# Mutating an antibody Fv against a Butyricimonas DUF5004 domain-containing protein

Target sequence: MKYIYTLFLVIMAFWGCQDVKIGCLDVNNAEYMPDTMLVRKELGVIQDDWNIVRQDRMRLKVKAPWVTNQIQGVIGTAPIQYSLYDVTATDGGDAEVFKKELKVRGGGILEMPFLPESPNGRYTVSLKVEAEEYSAIIENVFTFVIRQR

Starting Fv, numbered sequentially along each chain: VH: DVQLQESGPSLVKPSQTLSLTCSVTGDFDEDEFWSWIRKFPGNRLEYMGYVAYKGHTYYNPSLKSRISITRDTSKNQYYLDLNSVTTEDTATYYCANDPFDYWGQGTLVTVSA VL: DIVLTQSPATLSVTPGNSVSLSCRASQSVYFFFHWYQQKSHESPRLLIKYIEKRDSGIPSRFRGRGRGTRFRLSINSVETEDFGMYFCQQLQGDPVTFGGGTKLEIK

Co-folded model of the target and the binder:
């Protein structure tokens, strides 16, 4: 009697352990540094800052996209996959146009085209992060500001 | 396309001014920037500065008190002047556009007494 | 100044093998990052611009990648013409700076 219940409990514990997840994912300290990017549609018009003059000139010559740093502070079991969760648009923006143009690359690198069709405005990005058996949402983690100048 | 050619003396005495000319030929636009870069013995590269076709300049802060980069757009020539040279200014000097997809052949300048 | 640290300083390889060269920046340089090749007695040649974009006429065996402060140049199946110096460059900061170089030489 006693050993029958013990064997049954051990069997039930093994069936419950079949749902044990492998690995980890922690996004509590996830951030970009910097966490905002200014995208300017008219390049080469600012002439009083040599870094802007040089950078605009380089971007114009090759039509270079606007590319962020890698996200920092994501801890988890490799491989870690990043995808777009949502975009909130303010200040006249259009989130649906922006979502069509935004690329999410490895390491959480975000990319917008050289001359976006997205309207001028403010676009706040939320990401989905996945590890083997885990996922998380990082809300409002990066902002693109698109303006004419 | 664009071709660049450096010219000037190969030997300069200490305390003198090193003066080089970059002659540019080919098809370029008025938005081009023309840079000087040098390579020291031991393969260290240093960006020295630029002059824009339209005249504004930038100089590496490490050289700012000694360097002048000027232009003559009627001749398509761009000039480097480096004052008060020492033996540590011995290097191969290159001119290039910005962002450096066309380079001159380079000219070795030796600073020696 | 933004410091670029290239490693290794020298890389010996038998032609036909593949190699990877590293460049680390002291702070983020975003996409303002280029690779140059310089063979003996020649001028520097732009290889890879903006981290990963091959310049015109550069063979597809040259590939750039990177993120944040860490960048790599890969050369698949090294050819005898590939031996020489390789320099990384950042154009984000003031001044523009170069790495100390990696010498690729025949084993």
């Amino acid at each position: 009697m006693k050993y029958i219940y013990t064997l049954f409990l051990v069997i039930m514990a093994f069936w419950g352990c079949q749902d044990v997840k492998i690995g980890c994912l922690d996004v509590n300290n996830a951030e970009y540094m910097p966490d905002t990017m200014l995208v300017r549609k008219e390049l080469g018009v600012i002439q009083d800052d040599w870094n802007i003059v040089r950078q605009d000139r380089m971007r114009l010559k090759v039509k270079a996209p606007w590319v962020t740093n890698q996200i920092q502070g994501v801890i988890g079991t490799a491989p870690i996959q990043y995808s777009l969760y949502d975009v909130t648009a303010t200040d006249g923006g259009d989130a649906e146009v922006f979502k069509k143009e935004l690329k999410v690359r490895g390491g959480g690198i975000l990319e917008m085209p050289f001359l976006p069709e997205s309207p001028n405005g403010r676009y706040t990005v939320s990401l989905k992060v996945e590890a083997e058996e885990y996922s998380a949402i990082i809300e409002n983690v990066f902002t693109f500001v698109i303006r004419q100048r | 396309d664009v071709q660049l050619q450096e010219s000037g003396p190969s030997l300069v005495k200490p305390s003198q001014t090193l003066s080089l000319t970059c002659s540019v030929t080919g098809d370029f636009d008025e938005d081009e920037f023309w840079s000087w870069i040098r390579k020291f013995p031991g393969n260290r590269l240093e960006y020295m500065g630029y002059v824009a076709y339209k005249g504004h300049t930038y100089y590496n802060p490490s050289l700012k008190s000694r360097i002048s980069i000027t232009r003559d757009t009627s001749k398509n020539q761009y000039y480097l002047d480096l004052n008060s040279v020492t033996t540590e200014d011995t290097a191969t000097y290159y001119c290039a556009n910005d962002p450096f997809d066309y380079w001159g052949q380079g000219t070795l300048v030796t600073v020696s007494a | 100044d933004i410091v670029l640290t290239q490693s290794p300083a020298t890389l010996s390889v038998t032609p036909g093998n593949s190699v990877s060269l590293s460049c680390r920046a002291s702070q983020s340089v975003y996409f303002f990052f280029h690779w140059y090749q310089q063979k003996s007695h020649e001028s520097p040649r732009l290889l890879i611009k903006y981290i990963e974009k091959r310049d015109s006429g550069i063979p597809s065996r040259f590939r750039g990648r990177g993120r944040g402060t860490r960048f790599r140049l890969s050369i698949n199946s090294v050819e005898t013409e590939d031996f020489g110096m390789y320099f990384c460059q950042q154009l984000q900061g003031d001044p523009v700076t170069f790495g100390g170089g990696t010498k690729l030489e025949i084993k």

All structures and outcomes here are computed predictions, not laboratory measurements.

## Design 1: light-chain glycine 93 to serine

Gly93 in CDR-L3 makes a backbone hydrogen bond to target Arg54. Serine brings a large predicted gain, and this design becomes the parent.

Ser93 only grazes target Asn51, but target Arg54 gains salt bridges to heavy-chain Asp98 and light-chain Asp94, plus a hydrogen bond to heavy-chain Tyr47. Replacing flexible glycine may settle the loop around that arginine.

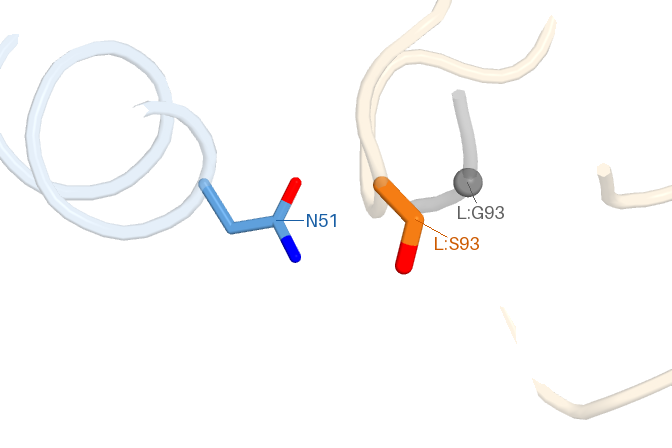
Light-chain glycine 93 to serine, with the old residue gray, the new one orange and target Asn51 blue. Here and below, any dashes link polar atoms that lie close in one sampled model; the description keeps to bonds found in a majority of the models.

## Design 2: heavy-chain proline 99 to tyrosine

Pro99 in CDR-H3 just brushes target Lys61. The mutation is computed to be strongly unfavorable.

Tyr99 lies against target Arg57 and Lys61 and hydrogen-bonds to the former, but heavy-chain Asp98 loses its backbone bond there. The ring may disturb its neighbors in this parent.

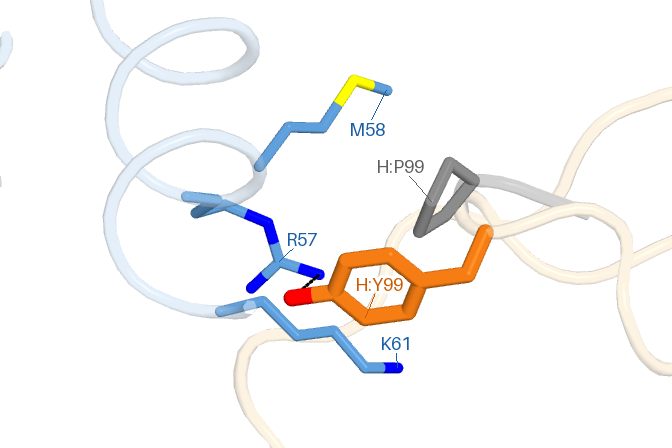
Heavy-chain proline 99 to tyrosine, with target Arg57, Met58 and Lys61.

## Design 3: heavy-chain aspartate 98 to tyrosine, light-chain aspartate 94 to glutamine

Both CDR3 aspartates form salt bridges with target Arg54. The predicted loss is large.

No reliable pose emerges. Removing both of the arginine's acidic partners is a plausible cause.

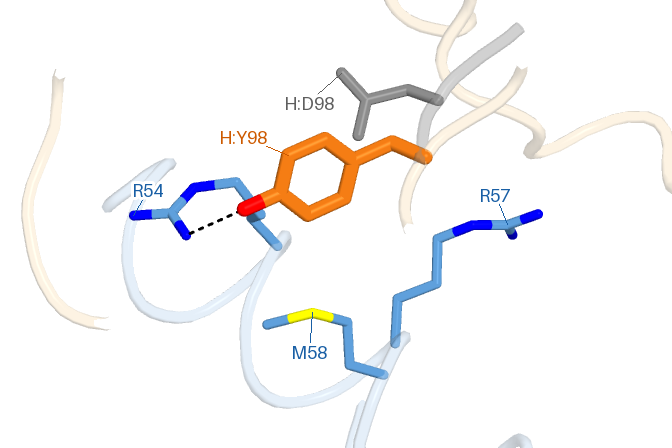
Heavy-chain aspartate 98 to tyrosine, with target Arg54, Arg57 and Met58.

## Design 4: light-chain serine 28 to threonine and phenylalanine 31 to tyrosine

In CDR-L1, Ser28 hydrogen-bonds to target Asn69, while Phe31 rests against target Arg59 and Ala64. The pair badly underperforms in silico.

Thr28 touches Asn69 without the bond, and Tyr31 trades Arg59 for target Pro65. Either small addition, methyl or hydroxyl, could upset the fit.

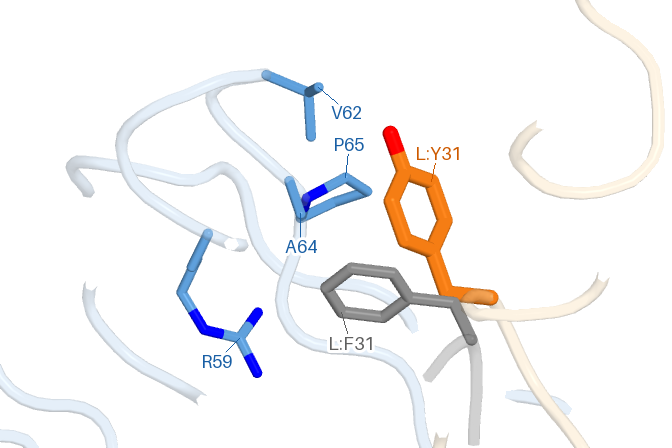
Light-chain phenylalanine 31 to tyrosine, near target Arg59, Ala64 and Pro65.

## Design 5: heavy-chain aspartate 98 to glutamate, light-chain glutamine 92 to phenylalanine

Asp98 pairs with target Arg54 and makes a backbone bond to target Arg57. Gln92 in CDR-L3 makes one to target Gln55. The combination is predicted to be beneficial, and both mutations carry forward.

Those interactions survive, and Phe92 adds packing against Gln55. Burying more surface while keeping the charge may explain the gain, though neither mutation is tested alone.

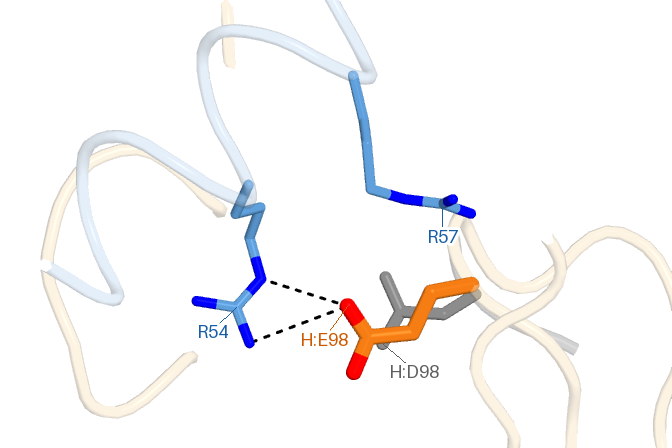
Heavy-chain aspartate 98 to glutamate, with target Arg54 and Arg57.

## Design 6: heavy-chain tyrosine 58 to serine, light-chain tyrosine 50 to methionine

Tyr58 in CDR-H2 contacts target Trp50, and Tyr50 in CDR-L2 covers target Met58 and Val62. This design is expected to be a much weaker binder.

Met50 keeps both partners, but Ser58 makes no lasting contact, and light-chain Phe31 leaves target Arg59 and Ala64. Lost aromatic packing probably contributes.

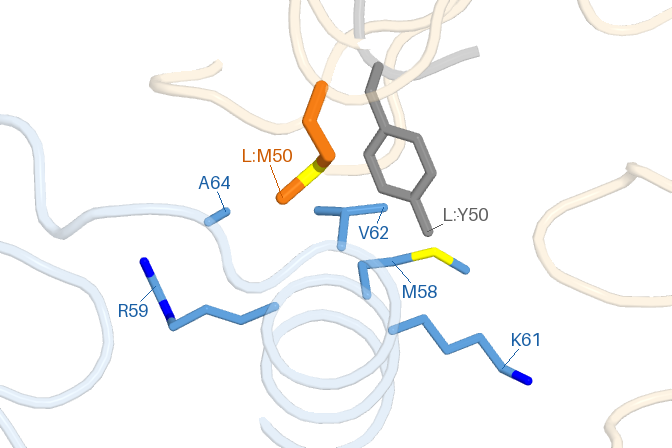
Light-chain tyrosine 50 to methionine, near target Met58 and Val62.

## Design 7: heavy-chain lysine 54 to aspartate and proline 99 to tyrosine

Lys54 in CDR-H2 has no stable target contact, and Pro99 still skims target Lys61. The pair outperforms the parent in silico and replaces it.

Asp54 meets target Trp50, and Tyr99 packs against target Met58 and Lys61. Heavy-chain Asp31 gains a salt bridge to target Arg57, while heavy-chain Glu98 loses its bridge to target Arg54. Since Tyr99 is unfavorable in design 2, its effect seems to depend on Asp54, the mutations from design 5, or both.

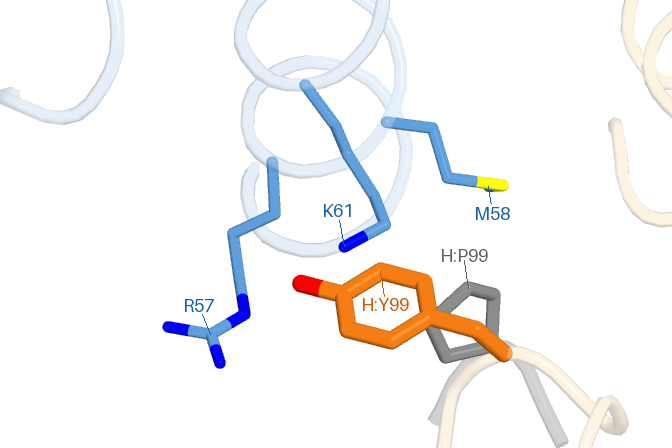
Heavy-chain proline 99 to tyrosine, beside target Arg57, Met58 and Lys61.

## Design 8: heavy-chain tyrosine 53 to glutamine, light-chain phenylalanine 31 to leucine

Tyr53 in CDR-H2 hydrogen-bonds to target Gln47 and leans on target Trp50. Phe31 contacts target Arg59 and Ala64. The result is a predicted loss.

Gln53 disengages, and Leu31 shifts to target Pro65 and Val67. The smaller side chains probably cannot reproduce the rings' packing.

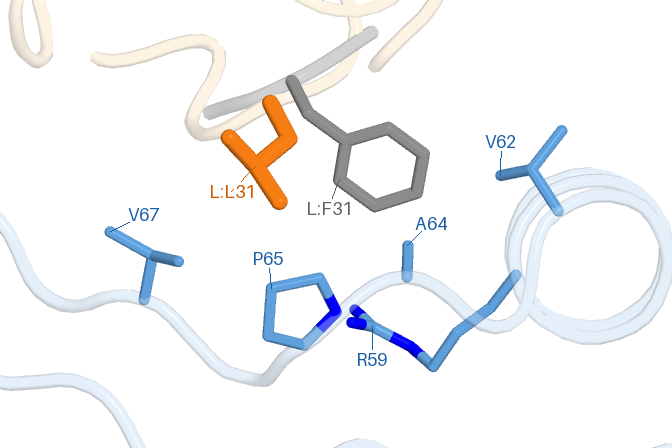
Light-chain phenylalanine 31 to leucine, near target Arg59, Ala64, Pro65 and Val67.

## Design 9: heavy-chain tyrosine 99 to asparagine, light-chain phenylalanine 92 to isoleucine

Tyr99 spans target Met58 and Lys61, while Phe92 lies against target Gln55. Replacing them is computed to be unfavorable.

Asn99 reaches only Lys61, and Ile92 retains only the backbone bond to Gln55, suggesting that reduced packing along this target helix is costly.

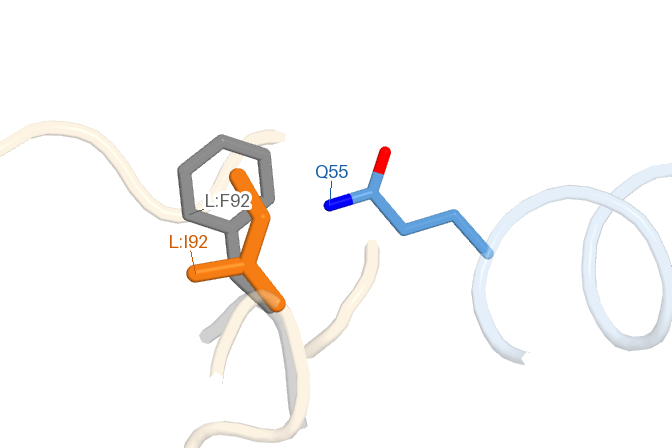
Light-chain phenylalanine 92 to isoleucine, with target Gln55.

## Design 10: light-chain tyrosine 30 to valine and serine 93 to histidine

Tyr30 in CDR-L1 rests on target Asn69, and Ser93 grazes target Asn51 and Arg54. The mutations are predicted to be strongly deleterious.

Val30 moves to target Val67, and His93 hydrogen-bonds to Asn51. However, heavy-chain Phe33 and Tyr50 both leave Arg54, which may outweigh the new bond.

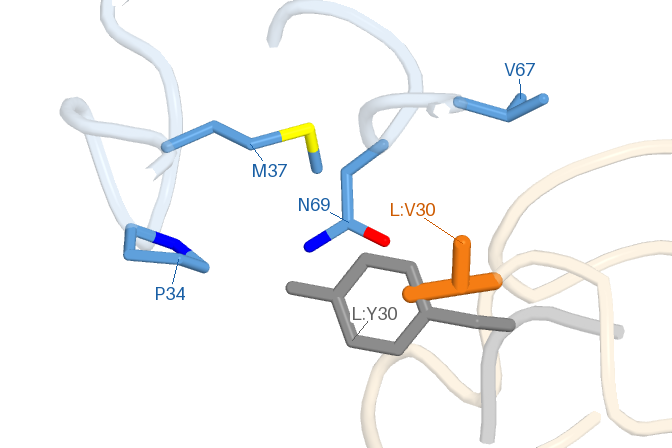
Light-chain tyrosine 30 to valine, near target Val67 and Asn69.

## Design 11: heavy-chain histidine 56 to methionine, light-chain phenylalanine 92 to glutamine

His56 in CDR-H2 both packs and hydrogen-bonds with target Trp50, while Phe92 covers target Gln55. A large predicted loss follows.

Met56 merely brushes target Gln47 and Val53, and Gln92 keeps just the backbone bond. Methionine lacks histidine's polar ring, which is probably part of the cost.

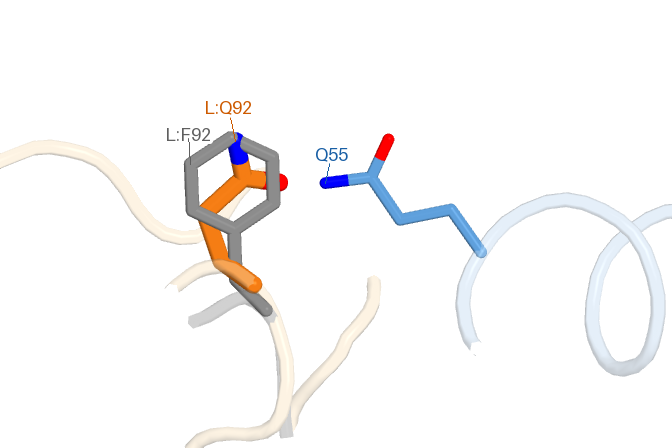
Light-chain phenylalanine 92 to glutamine, with target Gln55.

## Design 12: heavy-chain phenylalanine 33 to glycine

Phe33 in CDR-H1 touches target Trp50, Arg54 and Arg57 along one helix face. Glycine underperforms in silico.

Gly33 holds none of these contacts, and heavy-chain Asp31 loses its bridge to Arg57. This single mutation suggests that the ring both fills space and supports nearby polar contacts.

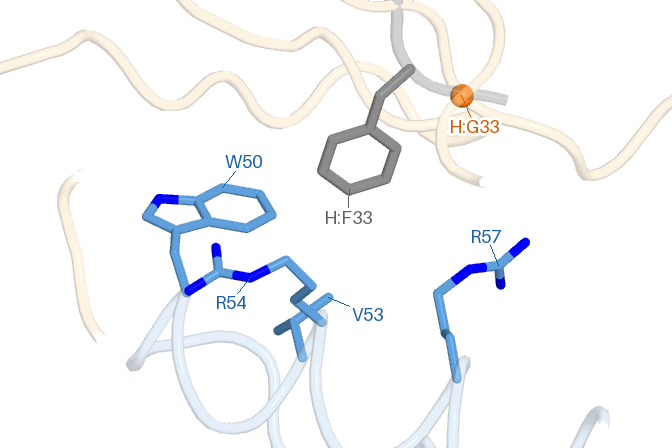
Heavy-chain phenylalanine 33 to glycine, near target Trp50, Arg54 and Arg57.

## Design 13: heavy-chain phenylalanine 33 to lysine, light-chain serine 93 to alanine

Phe33 covers that same helix face, and Ser93 lightly touches target Asn51 and Arg54. The expected result is a weaker binder.

Ala93 keeps serine's faint contacts. Lys33 still reaches target Trp50 but puts positive charge beside target Arg57, so repulsion likely contributes.

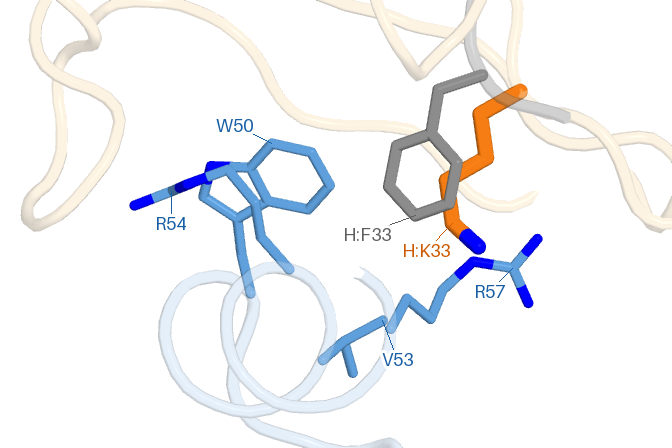
Heavy-chain phenylalanine 33 to lysine, near target Trp50, Arg54 and Arg57.

## Design 14: heavy-chain aspartate 54 to isoleucine and glutamate 98 to tyrosine

Asp54 touches target Trp50, and in this parent Glu98 forms a salt bridge with target Arg57. The pair is predicted to be deleterious.

Ile54 finds no steady partner. Tyr98 lies against target Arg54 and Arg57, but that packing apparently cannot offset the loss of both acids.

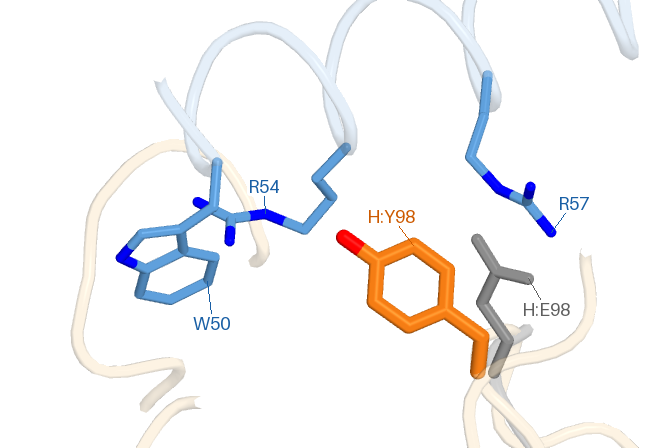
Heavy-chain glutamate 98 to tyrosine, with target Trp50, Arg54 and Arg57.

## Design 15: light-chain phenylalanine 32 to asparagine and leucine 91 to aspartate

Phe32 in CDR-L1 and Leu91 in CDR-L3 both press against target Met58, and Phe32 also meets target Gln55. The change is computed to be highly unfavorable.

The pose is too uncertain to assign contacts. Polar groups presumably make poor neighbors for the hydrophobic methionine.

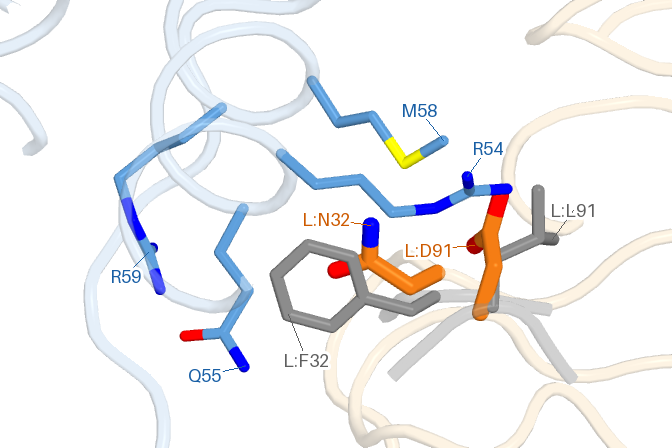
Light-chain phenylalanine 32 to asparagine and leucine 91 to aspartate, near target Arg54, Gln55 and Met58.

## Design 16: light-chain tyrosine 30 to glutamate and phenylalanine 92 to glutamine

Tyr30 contacts target Asn69, and Phe92 contacts target Gln55. In silico, this design underperforms by a wide margin.

Glu30 forms a salt bridge with target Arg59 and touches target Val67, while Gln92 keeps only its backbone bond. The new charge pair seems not to repay the lost ring packing.

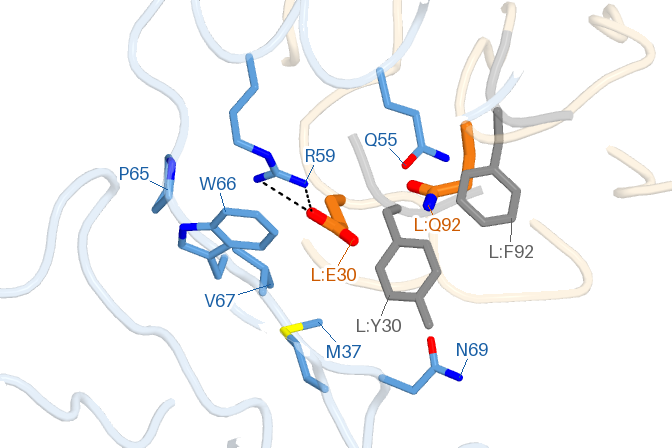
Light-chain tyrosine 30 to glutamate and phenylalanine 92 to glutamine, near target Gln55, Arg59, Val67 and Asn69.

## Design 17: heavy-chain aspartate 54 to asparagine, light-chain tyrosine 30 to aspartate

Asp54 sits against target Trp50, and Tyr30 against target Asn69. Together the mutations give a predicted loss.

Asn54 stays on Trp50, though heavy-chain Tyr53 slips off it, and Asp30 trades Asn69 for a salt bridge with target Arg59. Either lost packing or the missing charge at heavy-chain 54 could be responsible.

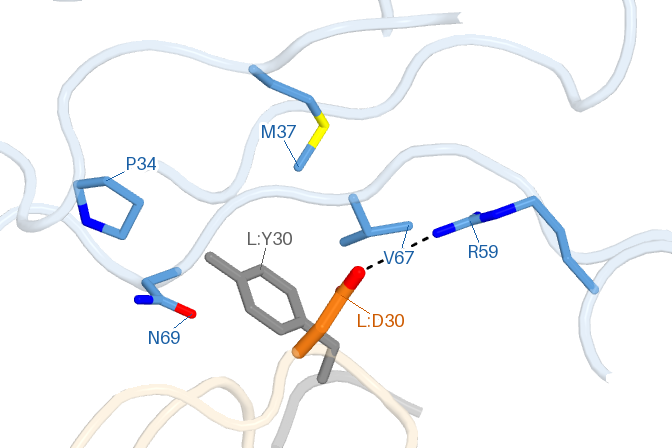
Light-chain tyrosine 30 to aspartate, near target Arg59 and Asn69.

## The best design and what the predictions favor

Design 7 is the best overall and is expected to be a much stronger binder than the start. It carries light-chain Phe92 and Ser93 with heavy-chain Asp54, Glu98 and Tyr99.

Final sequence: VH: DVQLQESGPSLVKPSQTLSLTCSVTGDFDEDEFWSWIRKFPGNRLEYMGYVAYDGHTYYNPSLKSRISITRDTSKNQYYLDLNSVTTEDTATYYCANEYFDYWGQGTLVTVSA VL: DIVLTQSPATLSVTPGNSVSLSCRASQSVYFFFHWYQQKSHESPRLLIKYIEKRDSGIPSRFRGRGRGTRFRLSINSVETEDFGMYFCQQLFSDPVTFGGGTKLEIK

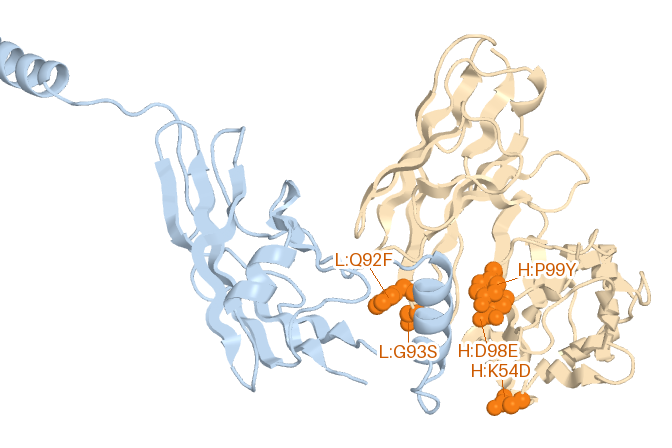
The final complex, with the target pale blue, the Fv pale orange and mutated side chains as orange spheres.

The predictions favor rings and hydrophobic side chains along the target's helical stretch from Trp50 to Val62. Heavy-chain Phe33, Tyr53 and His56 surround target Trp50. Light-chain Phe32, Tyr50 and Leu91 join heavy-chain Tyr99 around target Met58, and light-chain Phe92 covers target Gln55.

They also favor acids facing the arginines: light-chain Asp94 for target Arg54, and heavy-chain Asp31 and Glu98 for target Arg57. Serine is preferred to glycine at light-chain 93, probably for loop shape. Most other preferences rest on paired mutations or modelled contacts, and heavy-chain Tyr99 depends on context.

The predictions argue against positive charge beside target Arg57, small polar groups around target Met58, and exchanging light-chain Tyr30 or Phe31 for new peripheral contacts, even when a salt bridge results.